# Side-chain recognition between a minibinder and a YopX domain protein

Target, the YopX protein domain-containing protein of Ligilactobacillus salivarius: MEEYGTLHAEPIKVGKYKGHKYFVNMNQFLCLNGYAEIPENWKDGEEDYIDVHGGVTFKGYLMNGEDKVRVIGFDTMHAGDSSAYWNLSRVEIECKHLIDGIIEVMEEDNKETEEE

Starting design, an 80-residue minibinder: QYYDPSLNPLPSAEAFLAEFNKRLAELVELISKFASPASVAEFVERIREAARKFVEAGLKGTEEHIRLVFRIYFEFLAEN

Modelled complex:
Amino acid sequence: MEEYGTLHAEPIKVGKYKGHKYFVNMNQFLCLNGYAEIPENWKDGEEDYIDVHGGVTFKGYLMNGEDKVRVIGFDTMHAGDSSAYWNLSRVEIECKHLIDGIIEVMEEDNKETEEE
Amino acid sequence: QYYDPSLNPLPSAEAFLAEFNKRLAELVELISKFASPASVAEFVERIREAARKFVEAGLKGTEEHIRLVFRIYFEFLAEN
């Protein structure tokens, strides 16, 4: 298990998709990375099933003002990535794909609980 | 293992600057589509100065560095 880290820099963008917040942050290498909120009861390892650019590479918290938000995220520093390509709009679209994956995982968890 | 470049230990000043400069050139390509050469040059100068300070600090204070580069970028976007 990776250690939970906290991103303290202000998000460049905060958005909402299907009732879930997403965030775009810039890192120390000037790359835009994407993050989406998850519930506090998120089961460890569920993020492994989410199909997003480069896979989920962050699990931890970010600060949105005074709010500490639990998130998972992806980065745009994989082989073939470019900051000229991964602009704000493209990272936002990928955040929405991440949220779709989060929702799918949560729905599968609800089905397993109800079947008992 | 989950891994985010924003939180990873940096290997050396040379490795940091190599990646940083590559990414800076890519960002300049993007912003040059909508900002004047003078605005881009000023942005690059401020960003490079921030990186020099971070390297001089021994690649410590990553959160402070990120806040500084974000402020420089956000101010640039607000003016362009």

The site was built mostly from strands and loops. Binder helix 1 lay across target Phe29 and Leu30 and reached the target's Ser82 to Ala84 loop. Helix 3 faced target His8, Ile12 and Met26 to Gln28, while the binder's N-terminal loop ran beside target Thr57. All structures and binding effects here were computed, and none was measured in an assay. Each mutant was made from, and compared with, the best design so far, called the working design.

## Helix 1 and the N-terminal loop

With p.Glu19Ile + p.Leu30Asp, predicted binding was much stronger. Binder Glu19 had touched target Phe29 and Met77, whereas isoleucine touched only Phe29, a suitably nonpolar partner. At binder position 30, packing against target Ala84 gave way to a hydrogen bond with target Asn87, whose amide can donate to a carboxylate. Neither change was tried alone, so the credit could not be divided. Both entered the working design.

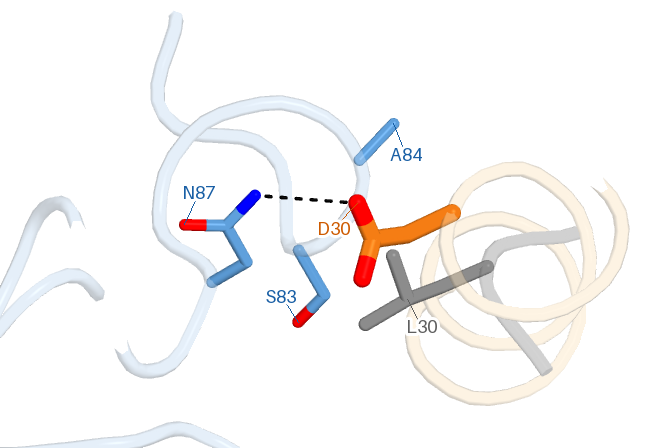
The p.Leu30Asp change, with the old side chain in gray, the new one in orange, and target Ser83, Ala84 and Asn87 in blue. These views use one predicted model apiece and draw its polar contacts as dashes; only those that persist from model to model count as bonds in the text.

The p.Leu10Pro change left predicted binding about the same. Leucine had rested against target Phe29, and proline found no lasting partner. That contact seemed dispensable, perhaps because other binder residues also covered the ring. Leucine was retained.

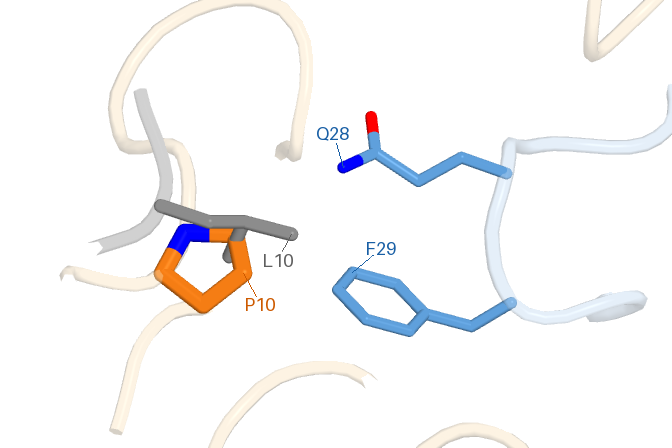
The p.Leu10Pro change beside target Gln28 and Phe29.

The p.Tyr3Arg mutant was expected to be a stronger binder. Tyrosine had lain against target Tyr4 and Thr57. Arginine kept the Thr57 contact, reached target Met1, formed a salt bridge with target Asp48 and hydrogen-bonded to the backbone of target Val56. A long, positively charged donor probably suited this acidic patch, and the change was carried forward.

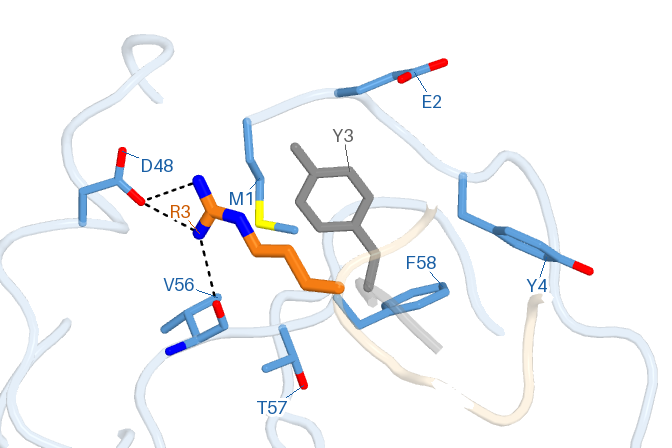
The p.Tyr3Arg change among target Met1, Tyr4, Asp48, Val56 and Thr57.

For p.Phe16Asn, the predicted effect was strongly negative. Binder Phe16 had covered target Gln28 and Phe29, but asparagine touched only Phe29. Farther away, binder Arg3 lost its salt bridge. A small polar amide was probably a poor substitute for a broad ring against this target loop, and phenylalanine stayed.

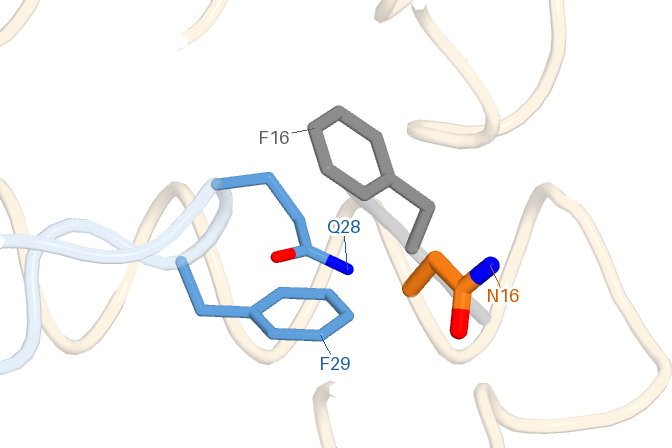
The p.Phe16Asn change beside target Gln28 and Phe29.

The p.Arg23Met change was predicted to diminish binding greatly. Arginine had contacted target Cys31, Ser82 and Ser83, with hydrogen bonds to Ser83 and the backbone of target Thr76. Methionine held no persistent contact, and the binder adopted a different pose. This suggested that a side chain seated here helped to position helix 1. The mutant was set aside.

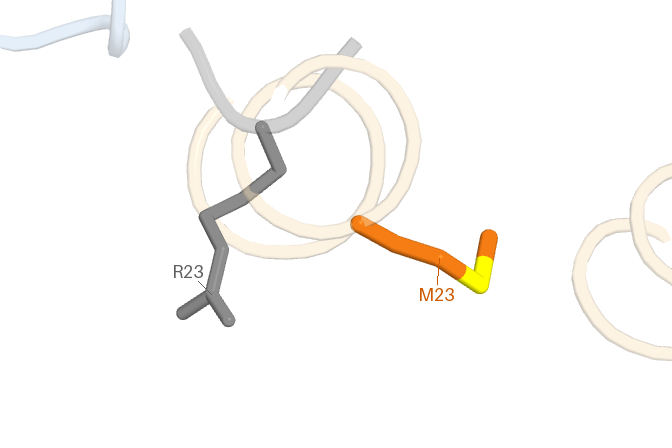
The p.Arg23Met change, with the old binder laid onto the new pose and no target residue near enough to draw.

## Helix 3 and the neighboring contacts

Predicted binding was much weaker for p.Arg3Thr + p.Ile66Phe. Threonine kept only the contact with target Thr57, giving up the salt bridge and backbone hydrogen bond. Phenylalanine added target Leu7 and Ala9 to isoleucine's partners, target Asn27 and Gln28, but binder Thr62 lost its packing against Gln28 and binder His65 its hydrogen bond there. Lost charge pairing, crowding by the ring, or both could have been responsible. Neither change was kept.

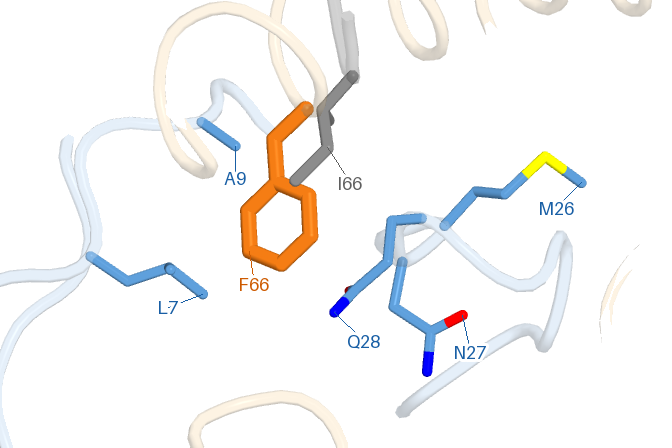
The p.Ile66Phe change among target Leu7, Ala9, Asn27 and Gln28.

The predicted effect of p.Phe20Tyr was roughly neutral. Both rings lay against target Phe29 and Leu30, and the added hydroxyl made no hydrogen bond to the target. Binder Leu27 lost contact with target Leu30 at no evident cost. The working design kept phenylalanine.

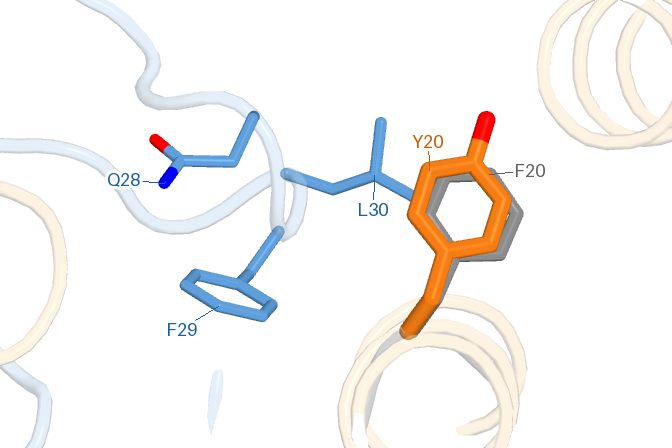
The p.Phe20Tyr change beside target Gln28, Phe29 and Leu30.

The p.Thr62Leu mutant was expected to bind about as well as the working design. Leucine leaned on target Gln28 as threonine had, and extra hydrocarbon apparently offered little against that polar partner. The change was not adopted.

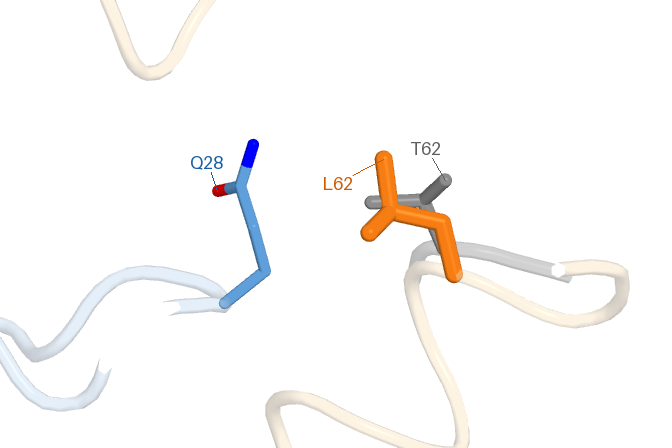
The p.Thr62Leu change next to target Gln28.

With p.Phe74Arg, predicted binding was essentially unchanged. Phenylalanine had only grazed target Ile12, and arginine made no sustained contact, so there seemed to be little to lose. Phenylalanine remained.

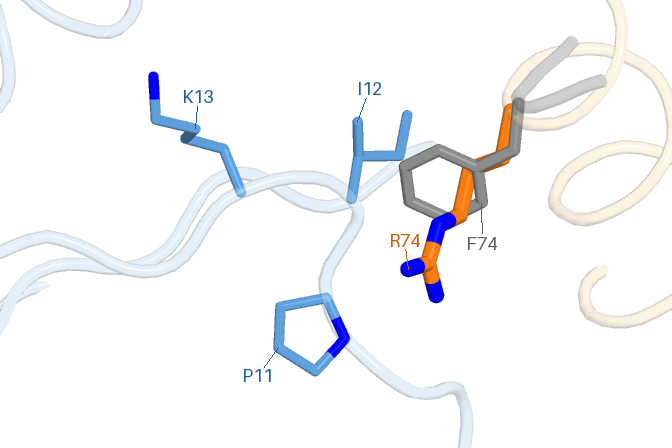
The p.Phe74Arg change near target Pro11, Ile12 and Lys13.

## The flanks of the site

The p.Asp4Ala + p.Glu63Asp mutant was expected to be a weaker binder. Binder Asp4 had hydrogen-bonded to target Asn33 while lying against the like-charged target Asp75. Alanine instead made a backbone-to-backbone hydrogen bond with target Thr57. At binder position 63, the shorter aspartate scarcely reached target His8, against which glutamate had packed. This mutant alone could not separate the two effects, and it was discarded.

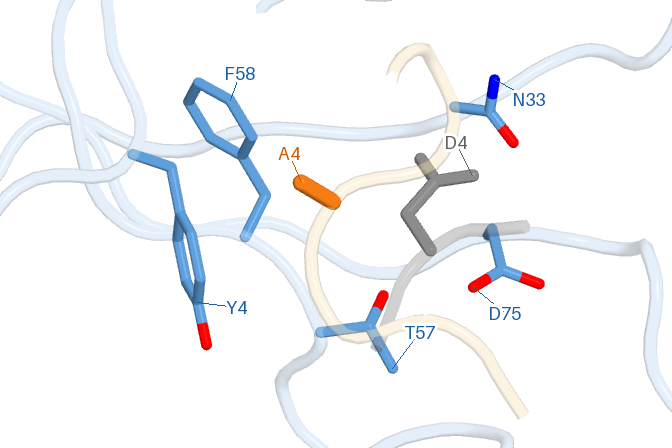
The p.Asp4Ala change among target Asn33, Thr57, Phe58 and Asp75.

The p.Phe74Trp change made no appreciable difference to predicted binding. The larger indole turned a glancing contact with target Ile12 into definite packing, but this extra surface seemed to count for little. The working design stayed as it was.

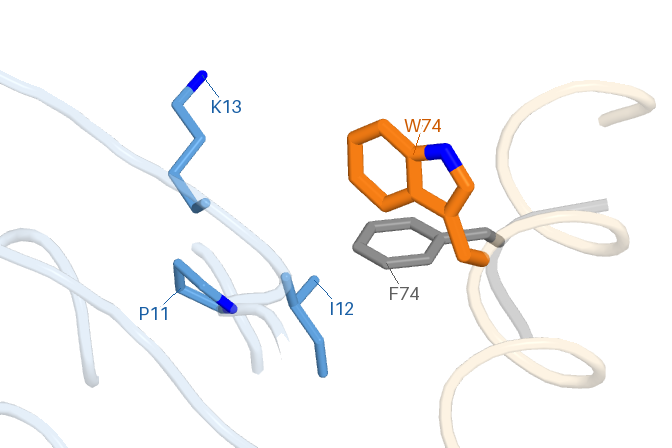
The p.Phe74Trp change near target Pro11, Ile12 and Lys13.

On its own, p.Asp4Ala was predicted to diminish binding. Alanine merely brushed target Tyr4 and Phe58, the hydrogen bond to target Asn33 disappeared, and binder Arg3 lost its salt bridge. Aspartate may have helped to arrange the binder's loop, outweighing any repulsion from target Asp75. This change could thus have accounted for the result of the earlier pair, and it was not kept.

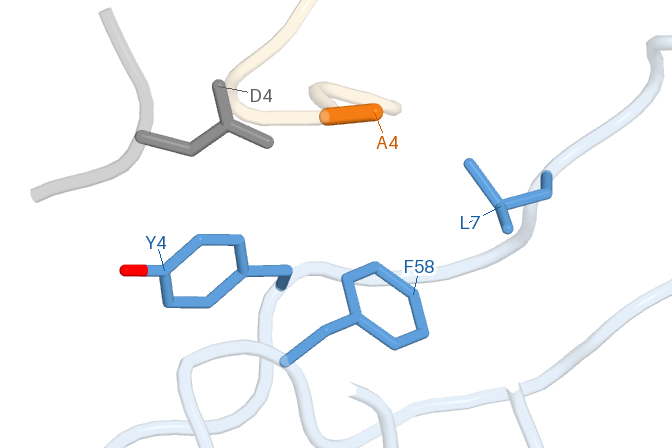
The p.Asp4Ala change near target Tyr4, Leu7 and Phe58, with the old binder laid onto the new pose.

## The helices against the target's strands

For p.Leu24Val + p.Phe70Leu, predicted binding was much weaker. Binder Leu24 had contacted target Leu30, and binder Phe70 had contacted target Glu10 and Ile12. Both replacements were smaller, but the mutant could not be placed reliably on the target, so there were no new contacts to explain the loss. Both changes were dropped.

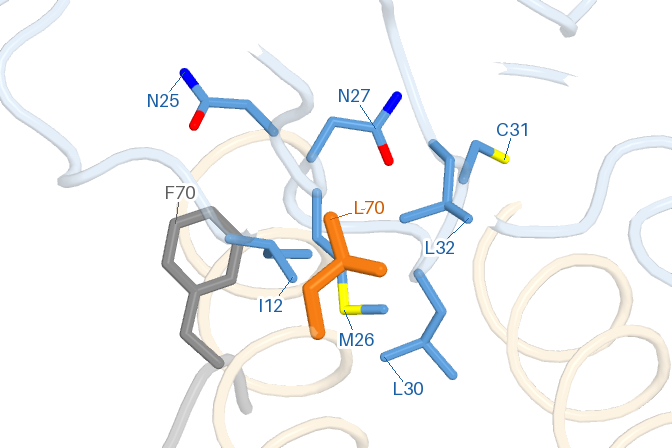
The p.Phe70Leu change near target Ile12, Met26 and Leu32, with the mutant laid onto the earlier design's pose.

The pair p.Leu10Met + p.Glu63Tyr had a broadly neutral predicted effect. Methionine preserved leucine's contact with target Phe29. Tyrosine still lay against target His8 and added hydrogen bonds to target Tyr4 and the backbone of target Thr6. Such bonds may only have replaced ones made with water. Neither change went forward.

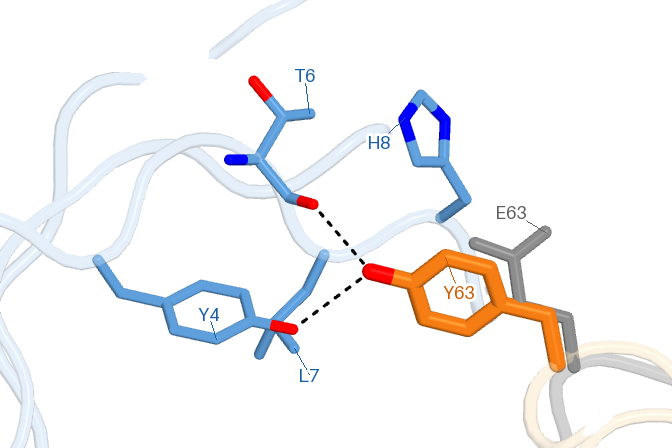
The p.Glu63Tyr change beside target Tyr4, Thr6, Leu7 and His8.

The p.Phe70Ser change was predicted to boost binding. Where the ring had pressed against target Glu10 and Ile12, serine only skimmed those residues and target Met26. However, binder Val69 gained contact with Met26, and binder Tyr73 with target Leu32. Removing bulk probably let helix 3 settle more snugly, and serine joined the working design. Loss of the ring alone was therefore unlikely to explain p.Leu24Val + p.Phe70Leu, although neither of those changes was isolated.

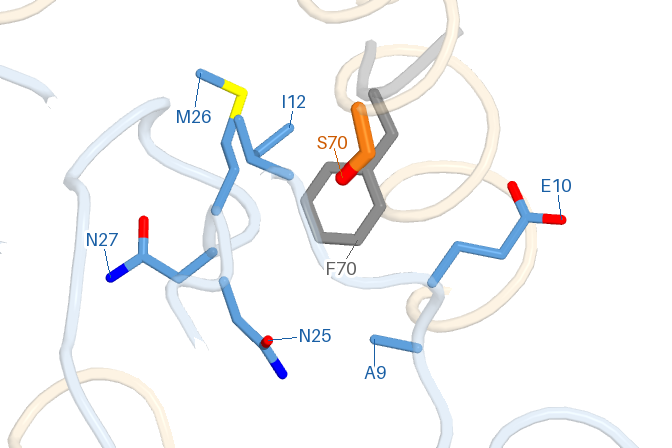
The p.Phe70Ser change among target Glu10, Ile12 and Met26.

## Around target Gln28, Phe29 and Cys31

The predicted effect of p.Ser6Asp + p.Ile66Gln was negative. Binder Ser6 had touched target Asn27 and Phe29 and hydrogen-bonded through its backbone to target Gln28, whereas aspartate maintained none of this. Glutamine kept isoleucine's partners, target Asn27 and Gln28, and added a hydrogen bond to Gln28. Binder Arg3 also lost its salt bridge. A loosened N-terminal loop was a plausible cause, but neither change could be singled out, and both were left behind.

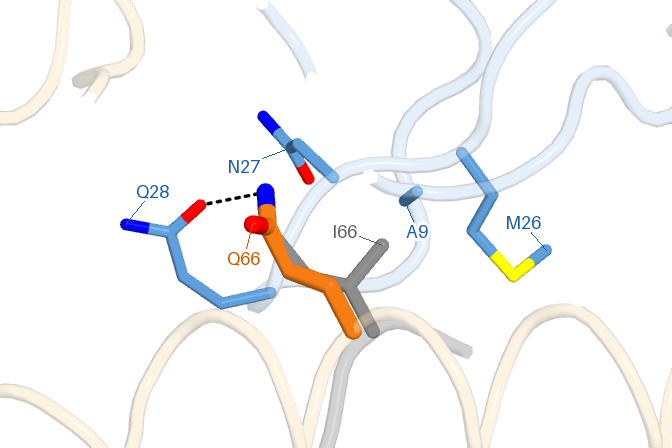
The p.Ile66Gln change among target Ala9, Met26, Asn27 and Gln28.

Predicted binding held about level with p.Leu10Trp. Tryptophan rested on target Phe29, as leucine had, and gained no further partner. Like proline before it, it suggested that size mattered little here. Leucine stayed.

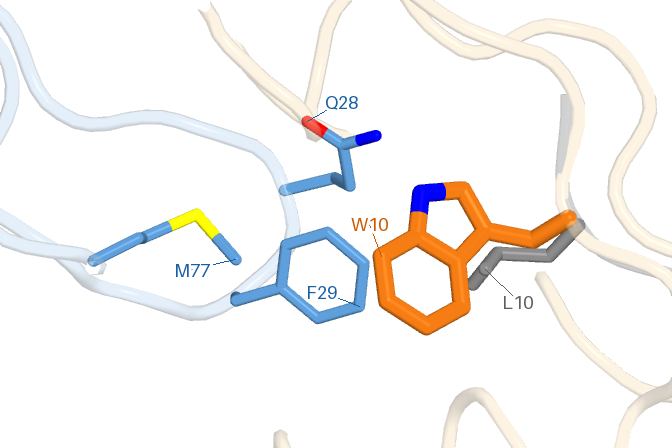
The p.Leu10Trp change near target Gln28, Phe29 and Met77.

The p.Arg23Tyr mutant was expected to be a comparable binder. Tyrosine gave up arginine's hydrogen bonds to target Thr76 and Ser83, but kept contact with target Cys31 and added target Phe29 and Met77. Binder Lys22 also gained a hydrogen bond to the backbone of target Asp81. These contacts apparently compensated, whereas methionine had supplied no substitute, so a positive charge did not seem essential. Arginine was retained.

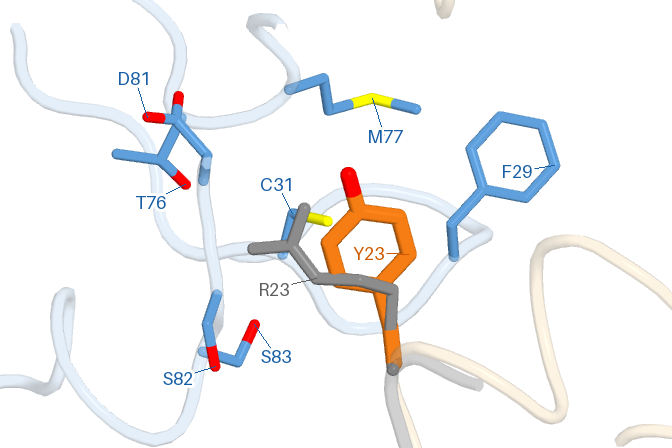
The p.Arg23Tyr change among target Phe29, Cys31, Thr76, Met77 and Ser83.

## The interface as a whole

The best design overall carried p.Tyr3Arg + p.Glu19Ile + p.Leu30Asp + p.Phe70Ser. Its interface was modelled with confidence, and it was expected to be a much stronger binder than the starting design.

Final sequence: QYRDPSLNPLPSAEAFLAIFNKRLAELVEDISKFASPASVAEFVERIREAARKFVEAGLKGTEEHIRLVSRIYFEFLAEN

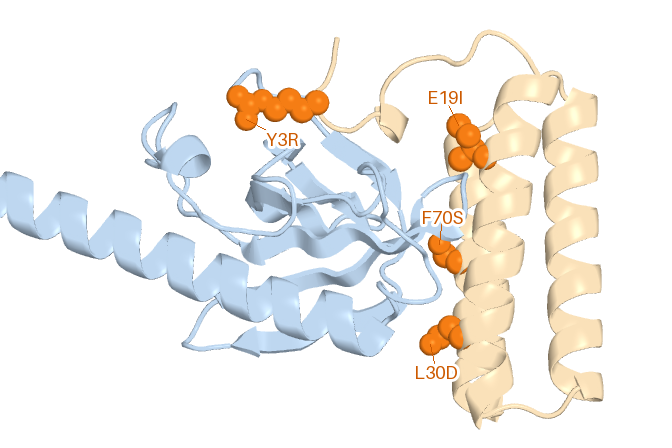
The whole final complex, with the target in pale blue, the binder in pale orange, and side chains that differ from the start as orange spheres.

At the center of the site, the predictions favored aromatic cover for target Gln28, Phe29 and Leu30, supplied by binder Phe16 and either phenylalanine or tyrosine at binder position 20. Binder position 23 called for a side chain that stayed engaged near target Cys31, whether hydrogen-bonding arginine or aromatic tyrosine. Binder Ile19 and Asp30 were favored as a pair, placing hydrocarbon against target Phe29 and an acceptor beside target Asn87.

Toward the flanks, the predictions favored binder Arg3 opposite target Asp48, aspartate over alanine at binder position 4, and a small serine at binder position 70, with its neighbors packing against target Met26 and Leu32. Binder positions 10, 62 and 74 tolerated the replacements tried but gained nothing from them.

The binder changes to avoid, on these predictions, were asparagine at 16, methionine at 23 and alanine at 4. Binder Ser6, Leu24 and Ile66 were also best kept, though the evidence for each came only from paired changes. Added bulk or hydrogen bonds did not reliably strengthen predicted binding, so each side chain had to be judged together with the contacts its neighbors gained or lost.